# Mutating an antibody Fv against an SRPBCC family protein

The target, an SRPBCC family protein from Bacteroidota: MNIETNHQLINANQEEVYNFLMDMNNFKQLFPQDKIDNWESTKENCTMKVKSMGSFGLKRVASTANSLIYLDSYGKTPFKFTLNIFLSEKESNSCETYLVFEGDINPFMKMMIEKPLSDFFNSLVKRLAKIHL

The starting Fv: VH: EVQLVQSGAEVKKPGESLKISCKGSGYISRFPRIAWVRQMPGKGLEWMGMIFLHVSVARYSPSFQGQVTISADKSITTAYLQWSSLKASDTAMYYCARETVTRGYALDYWGQGTLVTVSS VL: DIVMTQTPLSSPVTLGQPASISCRSSQSLQYSDGNNYLSWLQQRPGQPPRLLIYKASTRASGVPDRFSGSGAGTDFTLKISRVEAEDVGVYYCMQNLDEPYTFGGGTKVEIK

Backbone model:
Amino acid sequence: MNIETNHQLINANQEEVYNFLMDMNNFKQLFPQDKIDNWESTKENCTMKVKSMGSFGLKRVASTANSLIYLDSYGKTPFKFTLNIFLSEKESNSCETYLVFEGDINPFMKMMIEKPLSDFFNSLVKRLAKIHL
Amino acid sequence: EVQLVQSGAEVKKPGESLKISCKGSGYISRFPRIAWVRQMPGKGLEWMGMIFLHVSVARYSPSFQGQVTISADKSITTAYLQWSSLKASDTAMYYCARETVTRGYALDYWGQGTLVTVSS
Amino acid sequence: DIVMTQTPLSSPVTLGQPASISCRSSQSLQYSDGNNYLSWLQQRPGQPPRLLIYKASTRASGVPDRFSGSGAGTDFTLKISRVEAEDVGVYYCMQNLDEPYTFGGGTKVEIK
């Protein structure tokens, strides 16, 4: 299953957005606080409980300075997945950001979760745009 | 149809450098992971390491850390395995293979292999 | 590193008869999603390896249904229900749970 979010314009330059996302303690701000519990994080990973779905986690496994952050599923998760964060400079003080998800999800589960998960990832990029960096 | 096409067989002397290639074609994944696997003559398989092709970041088995360099050119969908100074013990068949999250990082497509012979 | 142990080392078999290959890991290959990250590979003489089974029991595309994988945790089995001449070769188990990924020592299947 593959999901690409909307490409979101962020009012910060590429380096500022990259540095913010390279510290995974900052990821807490991207998730809806009323839907997560048991948040734990380091600079390189995070774990949480999503109220309706169970345990999730992300770890950074690779990056390209200012342009890409590559995350894998981490800890207890209902499926294995990857999440790539793409960044590109649009103008001197703005950055275009989007997420690409690729997951090991059976066809039955895909039918149930594809739309909610797409909405969830799109909400993450929207929340990022609201954060003053 | 996914294909991994490797560079041809090499005959080398100890101390020479070498760089072999693995080119992907067809739909190999938006974010391919390419592993290198060694098979010494008459022996089993050894995972040497892998590269995240789209970001050119390599990870190595501890047994191969510092022994080889894994690199990529994403513009031509190509991974490389290279030695700065070959030893006779480097004589082996070298395979590249794709790892994919959707198959639990199993090696689902394999190159044809590159035979490297190092002798004086 | 996760150590993978295969038995038998060699499996001579009569055409049309079953073959069974065992693979044991030094620690559980089960992940929190319930899947067991164990692959089976076939290497025919003079050919590259080919994926047969992934996640312990799922056949890869194009693999005949006479090949089946089973097991969980630390103990896994590959079965060939009726061995054909084209099944001659070396079979490897591989764990895909933790890096470095590791292989069993191989089992040679041959016609007697």

The site covers target strands carrying V61, L68, Y70, F86 and V100 alongside acidic E4, D72 and E102, plus the G75–K80 loop and D104. Antibody residues are marked HC (heavy chain) or LC (light chain), and unmarked residues are the target's. Numbering is sequential along each chain.

All structures and binding outcomes here are predicted by modeling, not measured. Each variant is built on and compared with the template, the best design so far.

## 1. What do HC R30→P and LC Y31→W do?

Prediction: Computed binding goes down sharply. In the template, HC R30 forms a salt bridge with E4 and touches V100, while LC Y31 hydrogen-bonds to the G75 backbone and lies against K80. Proline cannot keep that bridge, but the variant's placement is uncertain and neither mutation is isolated.

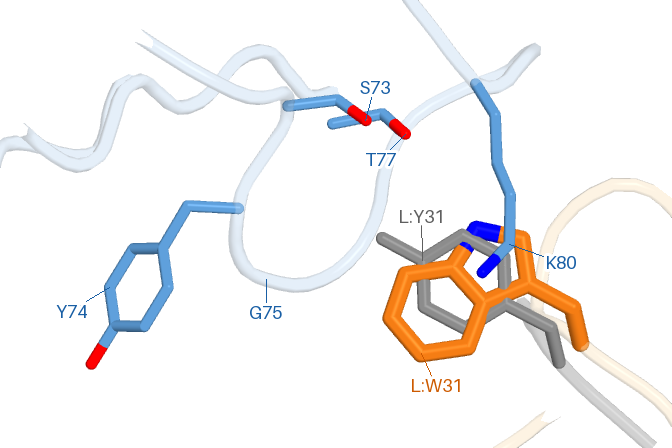
LC Y31→W near G75, T77 and K80, with the old side chain gray, the new one orange and target residues blue. The close-ups each come from a single predicted structure, whose polar contacts are dashed; the description keeps to bonds found in a majority of the models.

## 2. How do HC T102→N and HC G104→R fare?

Prediction: The variant underperforms badly in silico. HC T102 rests against E102, and HC G104 grazes D104. Arginine might crowd this CDR-H3 segment despite its complementary charge, though no reliable complex emerges to show it.

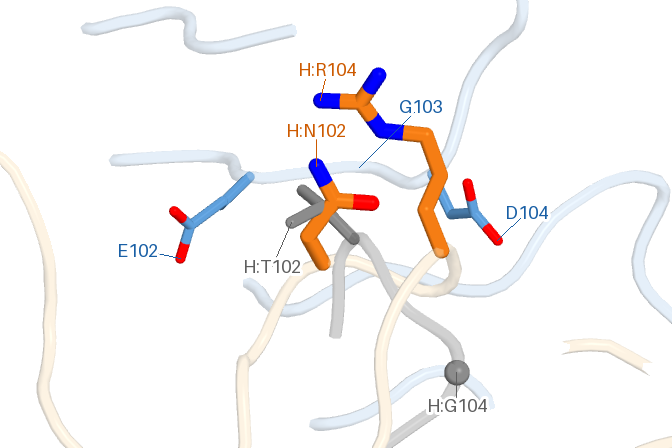
HC T102→N and HC G104→R, overlaid on the template's pose, near E102, G103 and D104.

## 3. What follows from HC R33→H and HC V57→T?

Prediction: A much weaker binder is expected. HC R33 pairs with D72, and HC V57 touches A62. The new contacts are unresolved, but shorter, mostly neutral histidine probably gives up the salt bridge.

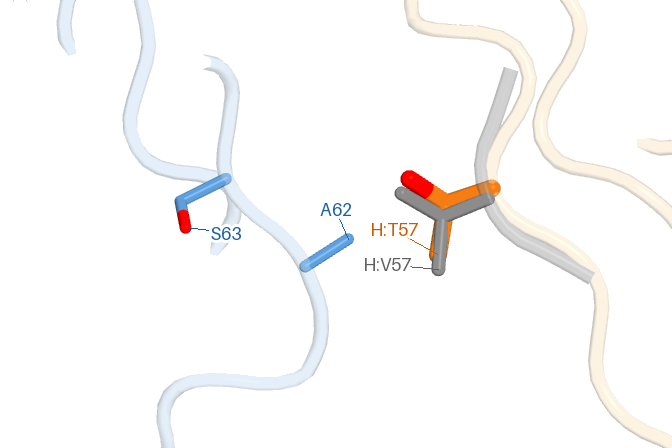
HC V57→T, overlaid on the template's pose, near A62 and S63.

## 4. What about HC R33→S with LC Y37→R?

Prediction: Predicted affinity decreases steeply. Serine cannot replace the charge facing D72, and arginine puts a positive group where LC Y37 lies against K80. Either could hurt, although the binding geometry is unsettled.

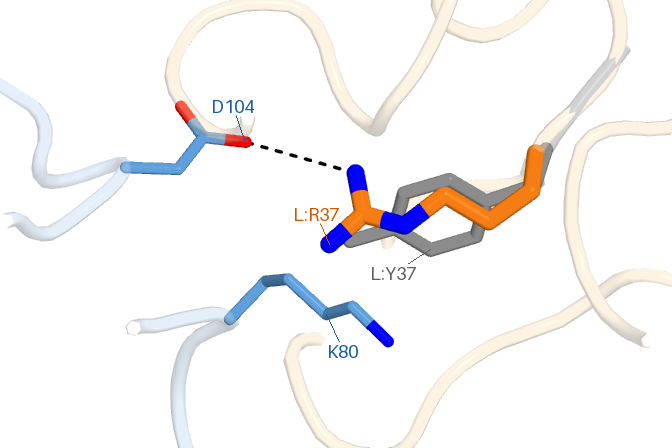
LC Y37→R beside K80 and D104.

## 5. How does HC R33→T pair with LC Y37→F?

Prediction: Computed binding falls a long way. Phenylalanine retains a ring for K80, so losing the D72 salt bridge seems the likelier cause. Without a dependable structure, the missing tyrosine hydroxyl also remains a suspect.

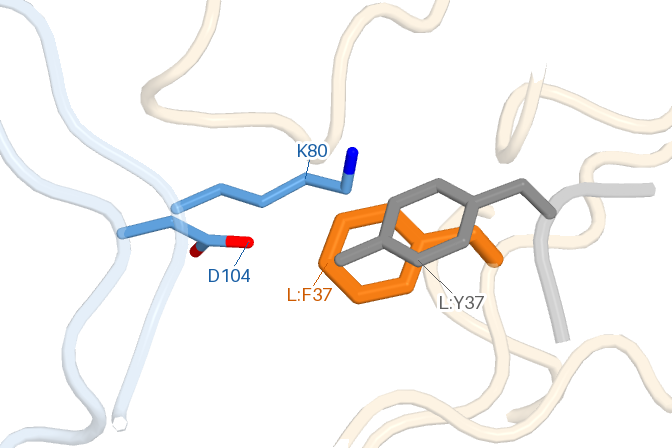
LC Y37→F beside K80 and D104.

## 6. What happens with HC Y105→W and LC Y31→F?

Prediction: Predicted affinity is about unchanged, and the template stays. HC 105 trades K80 for T82. LC F31 keeps the K80 contact but lacks the hydroxyl for bonding to G75, and HC H54 loses its hydrogen bond to N84. Gains and losses may cancel.

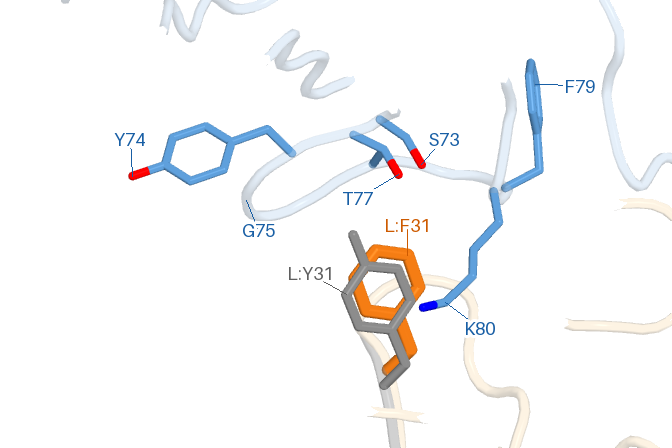
LC Y31→F near G75, F79 and K80.

## 7. What do HC F52→E and LC Y31→F do?

Prediction: This variant is expected to be a far weaker binder. HC F52 covers V61, A62 and Y70, a largely nonpolar patch ill suited to a carboxylate. The variant cannot be placed reliably, but variant 6 tolerates LC F31, which points toward the glutamate.

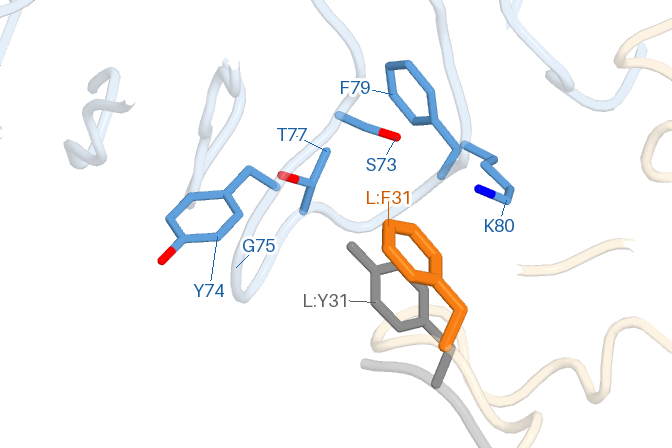
LC Y31→F near G75, T77 and K80.

## 8. How do HC V57→P and LC Y37→H fare?

Prediction: Computed binding goes down. Proline may distort CDR-H2 where valine meets A62, and histidine offers K80 a smaller ring. Both explanations are tentative because the modeled complex is uncertain.

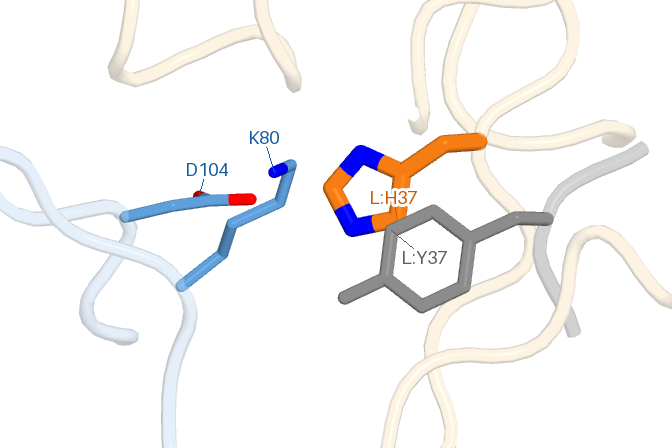
LC Y37→H beside K80 and D104.

## 9. What about HC F31→L with LC Y37→V?

Prediction: The pair underperforms in silico. HC F31 spans N84, F86 and V100, while LC Y37 meets K80. Smaller aliphatic side chains may cover these surfaces less well, though their contacts cannot be assigned.

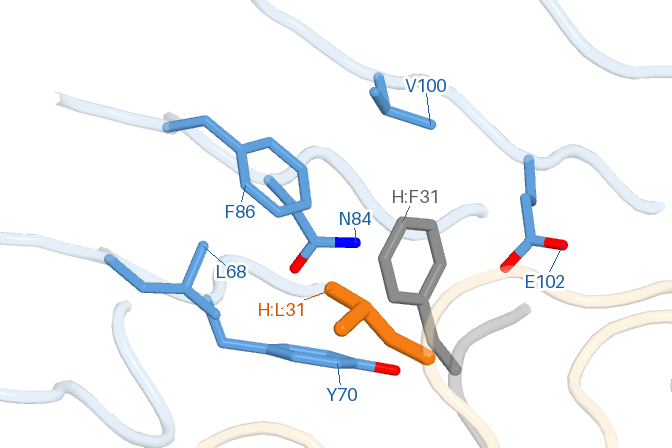
HC F31→L among N84, F86 and V100.

## 10. What follows from HC Y105→V and LC S32→E?

Prediction: Predicted affinity decreases greatly. Valine removes a ring from beside K80. LC S32 touches K76 and hydrogen-bonds to the T77 backbone, a fit that glutamate may be too long to copy. No trustworthy pose settles the matter.

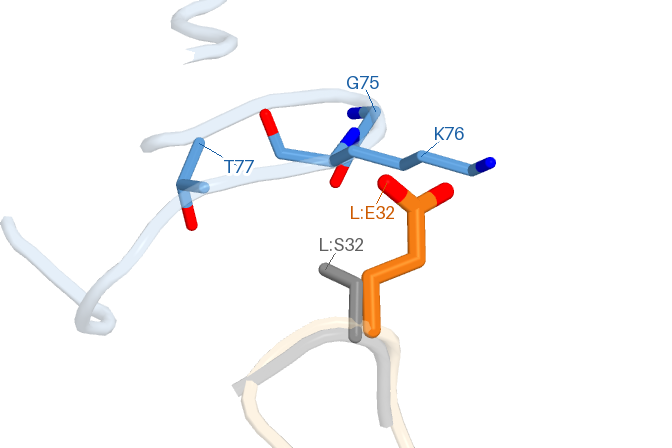
LC S32→E, overlaid on the template's pose, near G75, K76 and T77.

## 11. How does HC Y105→W pair with LC Y31→W?

Prediction: Computed binding goes up sharply, and this variant becomes the template. HC 105 again moves from K80 to T82. LC W31 gives up the G75 hydrogen bond but spreads across T77, F79 and K80.

Variant 6 differs only in having phenylalanine at LC 31, so tryptophan there makes the difference, at least alongside HC W105. Its larger ring probably covers the target loop more fully. This also casts suspicion on the proline in variant 1.

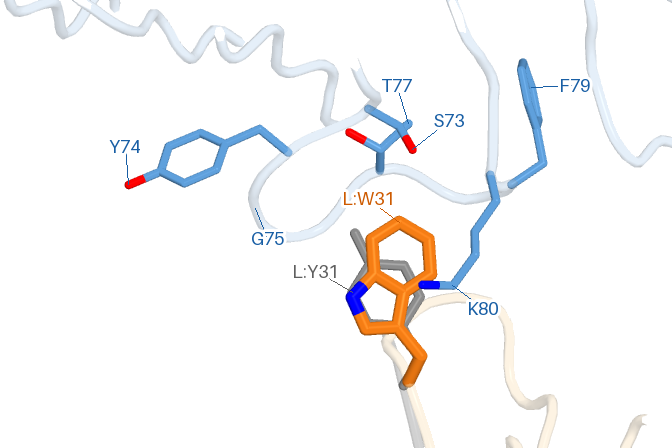
LC Y31→W near T77, F79 and K80.

## 12. What happens with HC R33→N and LC Y37→W?

Prediction: The variant heavily underperforms the new template in silico. Asparagine has no charge to offer D72, and tryptophan may not fit tyrosine's place against K80. The resulting arrangement is too uncertain to tell.

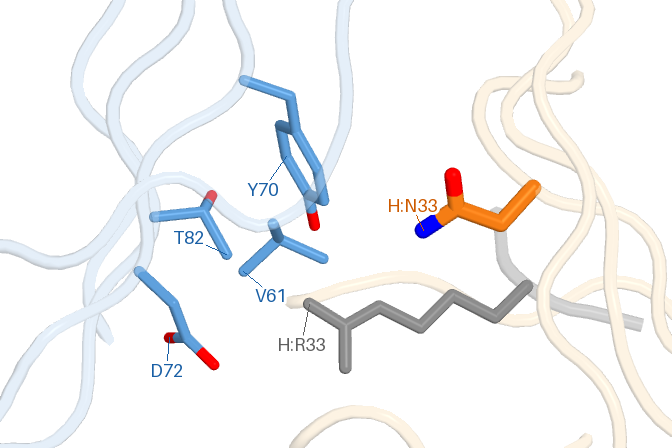
HC R33→N near Y70, D72 and T82.

## 13. What do HC R30→P and HC S56→E do?

Prediction: A weaker binder is expected. HC P30 loses the E4 salt bridge and V100 contact, while HC 56 has no lasting contact before or after. Elsewhere, HC T102 leaves E102, HC S29 hydrogen-bonds to it, and HC V55 reaches S63. These gains apparently fail to offset the losses.

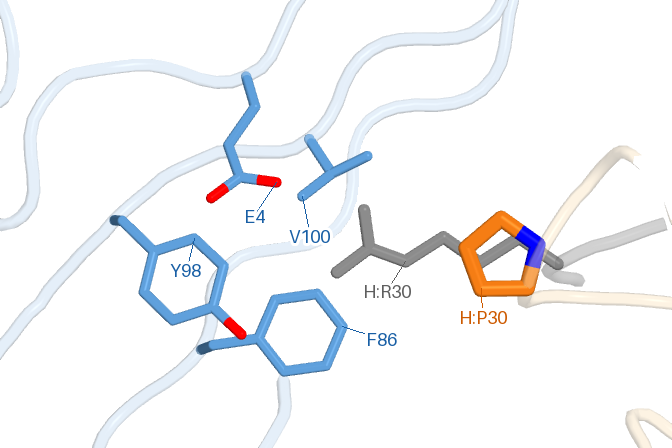
HC R30→P near E4, Y98 and V100.

## 14. How do HC R33→L and LC D33→T fare?

Prediction: Computed binding drops steeply. HC 33 lets go of D72, LC 33 leaves P78, and the Fv shifts. HC W105 and LC W31 find new loop contacts, but HC R30 loses V100, HC F31 loses N84 and HC F52 loses V61. The D72 bridge may help position the heavy chain.

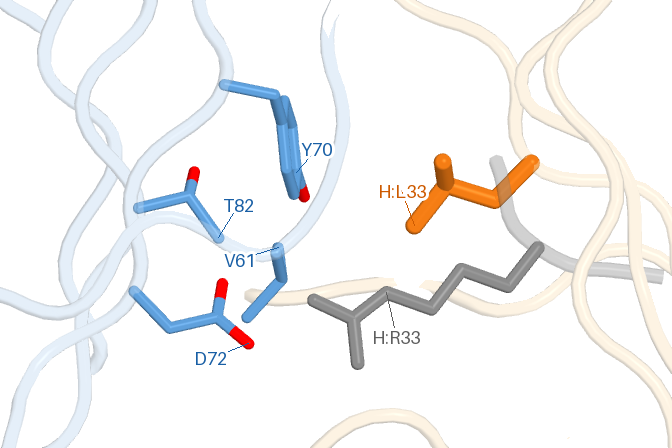
HC R33→L near V61, Y70 and D72.

## 15. What about HC F31→H with HC V101→H?

Prediction: There is a large decrease in predicted affinity. HC F31 sits against N84, F86 and V100, and HC V101 nestles among K80, F81, T82 and E102. Histidine may be too polar for the first site and too bulky for the second, though the variant's orientation is doubtful.

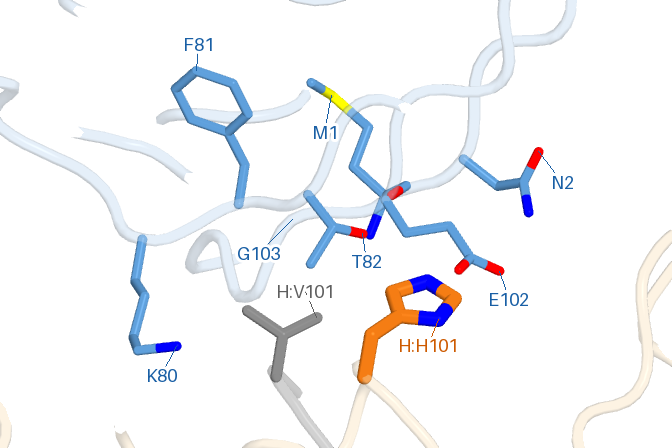
HC V101→H among K80, F81, T82 and E102.

## 16. What follows from HC H54→I and HC T102→L?

Prediction: Predicted affinity increases, and both mutations enter the template. Where HC H54 touches only L68, isoleucine reaches L68, Y70 and F86, plausibly a better match for this hydrophobic patch. HC L102 exchanges threonine's E102 contact for glancing ones with M1, E102, G103 and D104. Meanwhile, E102 gains a hydrogen bond from HC S29 and contact with HC F31. Neither mutation is tested alone, so the credit belongs to the pair.

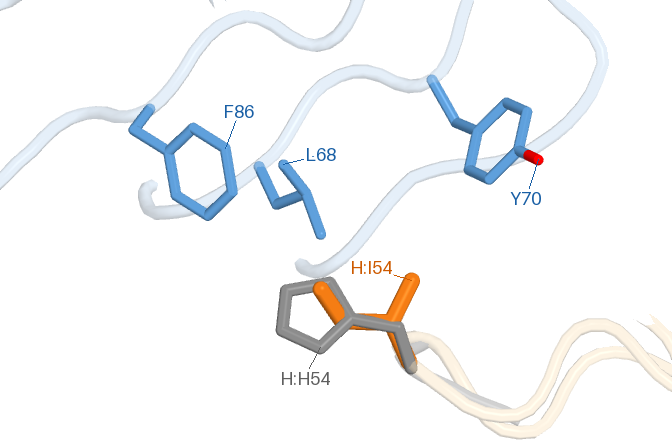
HC H54→I near L68, Y70 and F86.

## 17. How does HC R30→L pair with LC N96→L?

Prediction: Computed binding goes far down. HC L30 loses the E4 salt bridge and a backbone hydrogen bond to E102, and only skims V100 and E102. LC 96 loses its faint K80 contact. HC R33 gains Y70 and HC W105 gains K80, apparently without making up the loss.

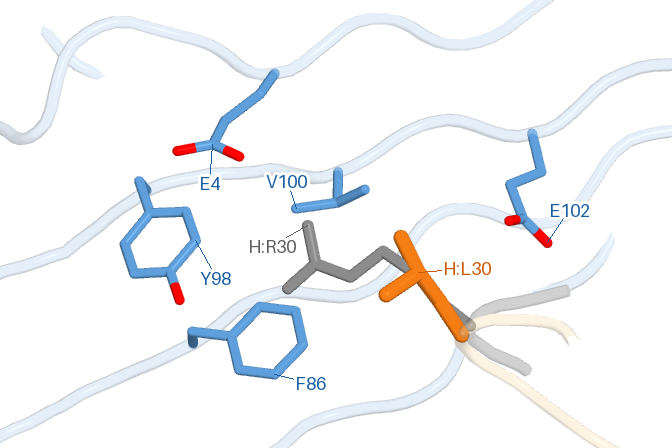
HC R30→L near E4, V100 and E102.

## The resulting design

Variant 16 is the best overall and is expected to be a far stronger binder than the starting Fv. It carries HC H54→I, HC T102→L, HC Y105→W and LC Y31→W, and its interface is modeled with confidence.

Its sequence: VH: EVQLVQSGAEVKKPGESLKISCKGSGYISRFPRIAWVRQMPGKGLEWMGMIFLIVSVARYSPSFQGQVTISADKSITTAYLQWSSLKASDTAMYYCARETVLRGWALDYWGQGTLVTVSS VL: DIVMTQTPLSSPVTLGQPASISCRSSQSLQWSDGNNYLSWLQQRPGQPPRLLIYKASTRASGVPDRFSGSGAGTDFTLKISRVEAEDVGVYYCMQNLDEPYTFGGGTKVEIK

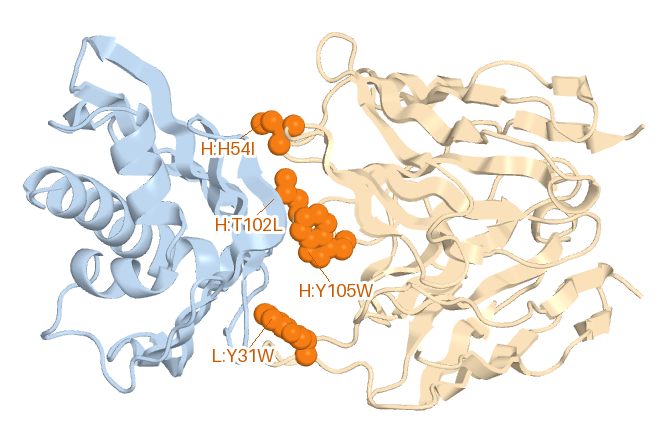
The final complex, with the target pale blue, the Fv pale orange and side chains that differ from the start as orange spheres.

## What this target wants

The predictions favor hydrophobic coverage of the strands: aromatic rings at HC 31 and HC 52, isoleucine at HC 54 (tested with HC L102) and compact valine at HC 101. Along the target loop, they favor tryptophan at LC 31 (tested with HC W105), small, hydrogen-bonding LC S32, and LC Y37 against K80.

They also favor keeping HC R30 opposite E4 and HC R33 opposite D72. LC K55 makes a similar bridge to D104, but is never varied.

Every variant replacing either arginine or LC Y37 underperforms in silico, as do those adding proline or a charged side chain. These are the changes to avoid, along with more polar residues on the hydrophobic patch, although paired mutations leave individual blame uncertain.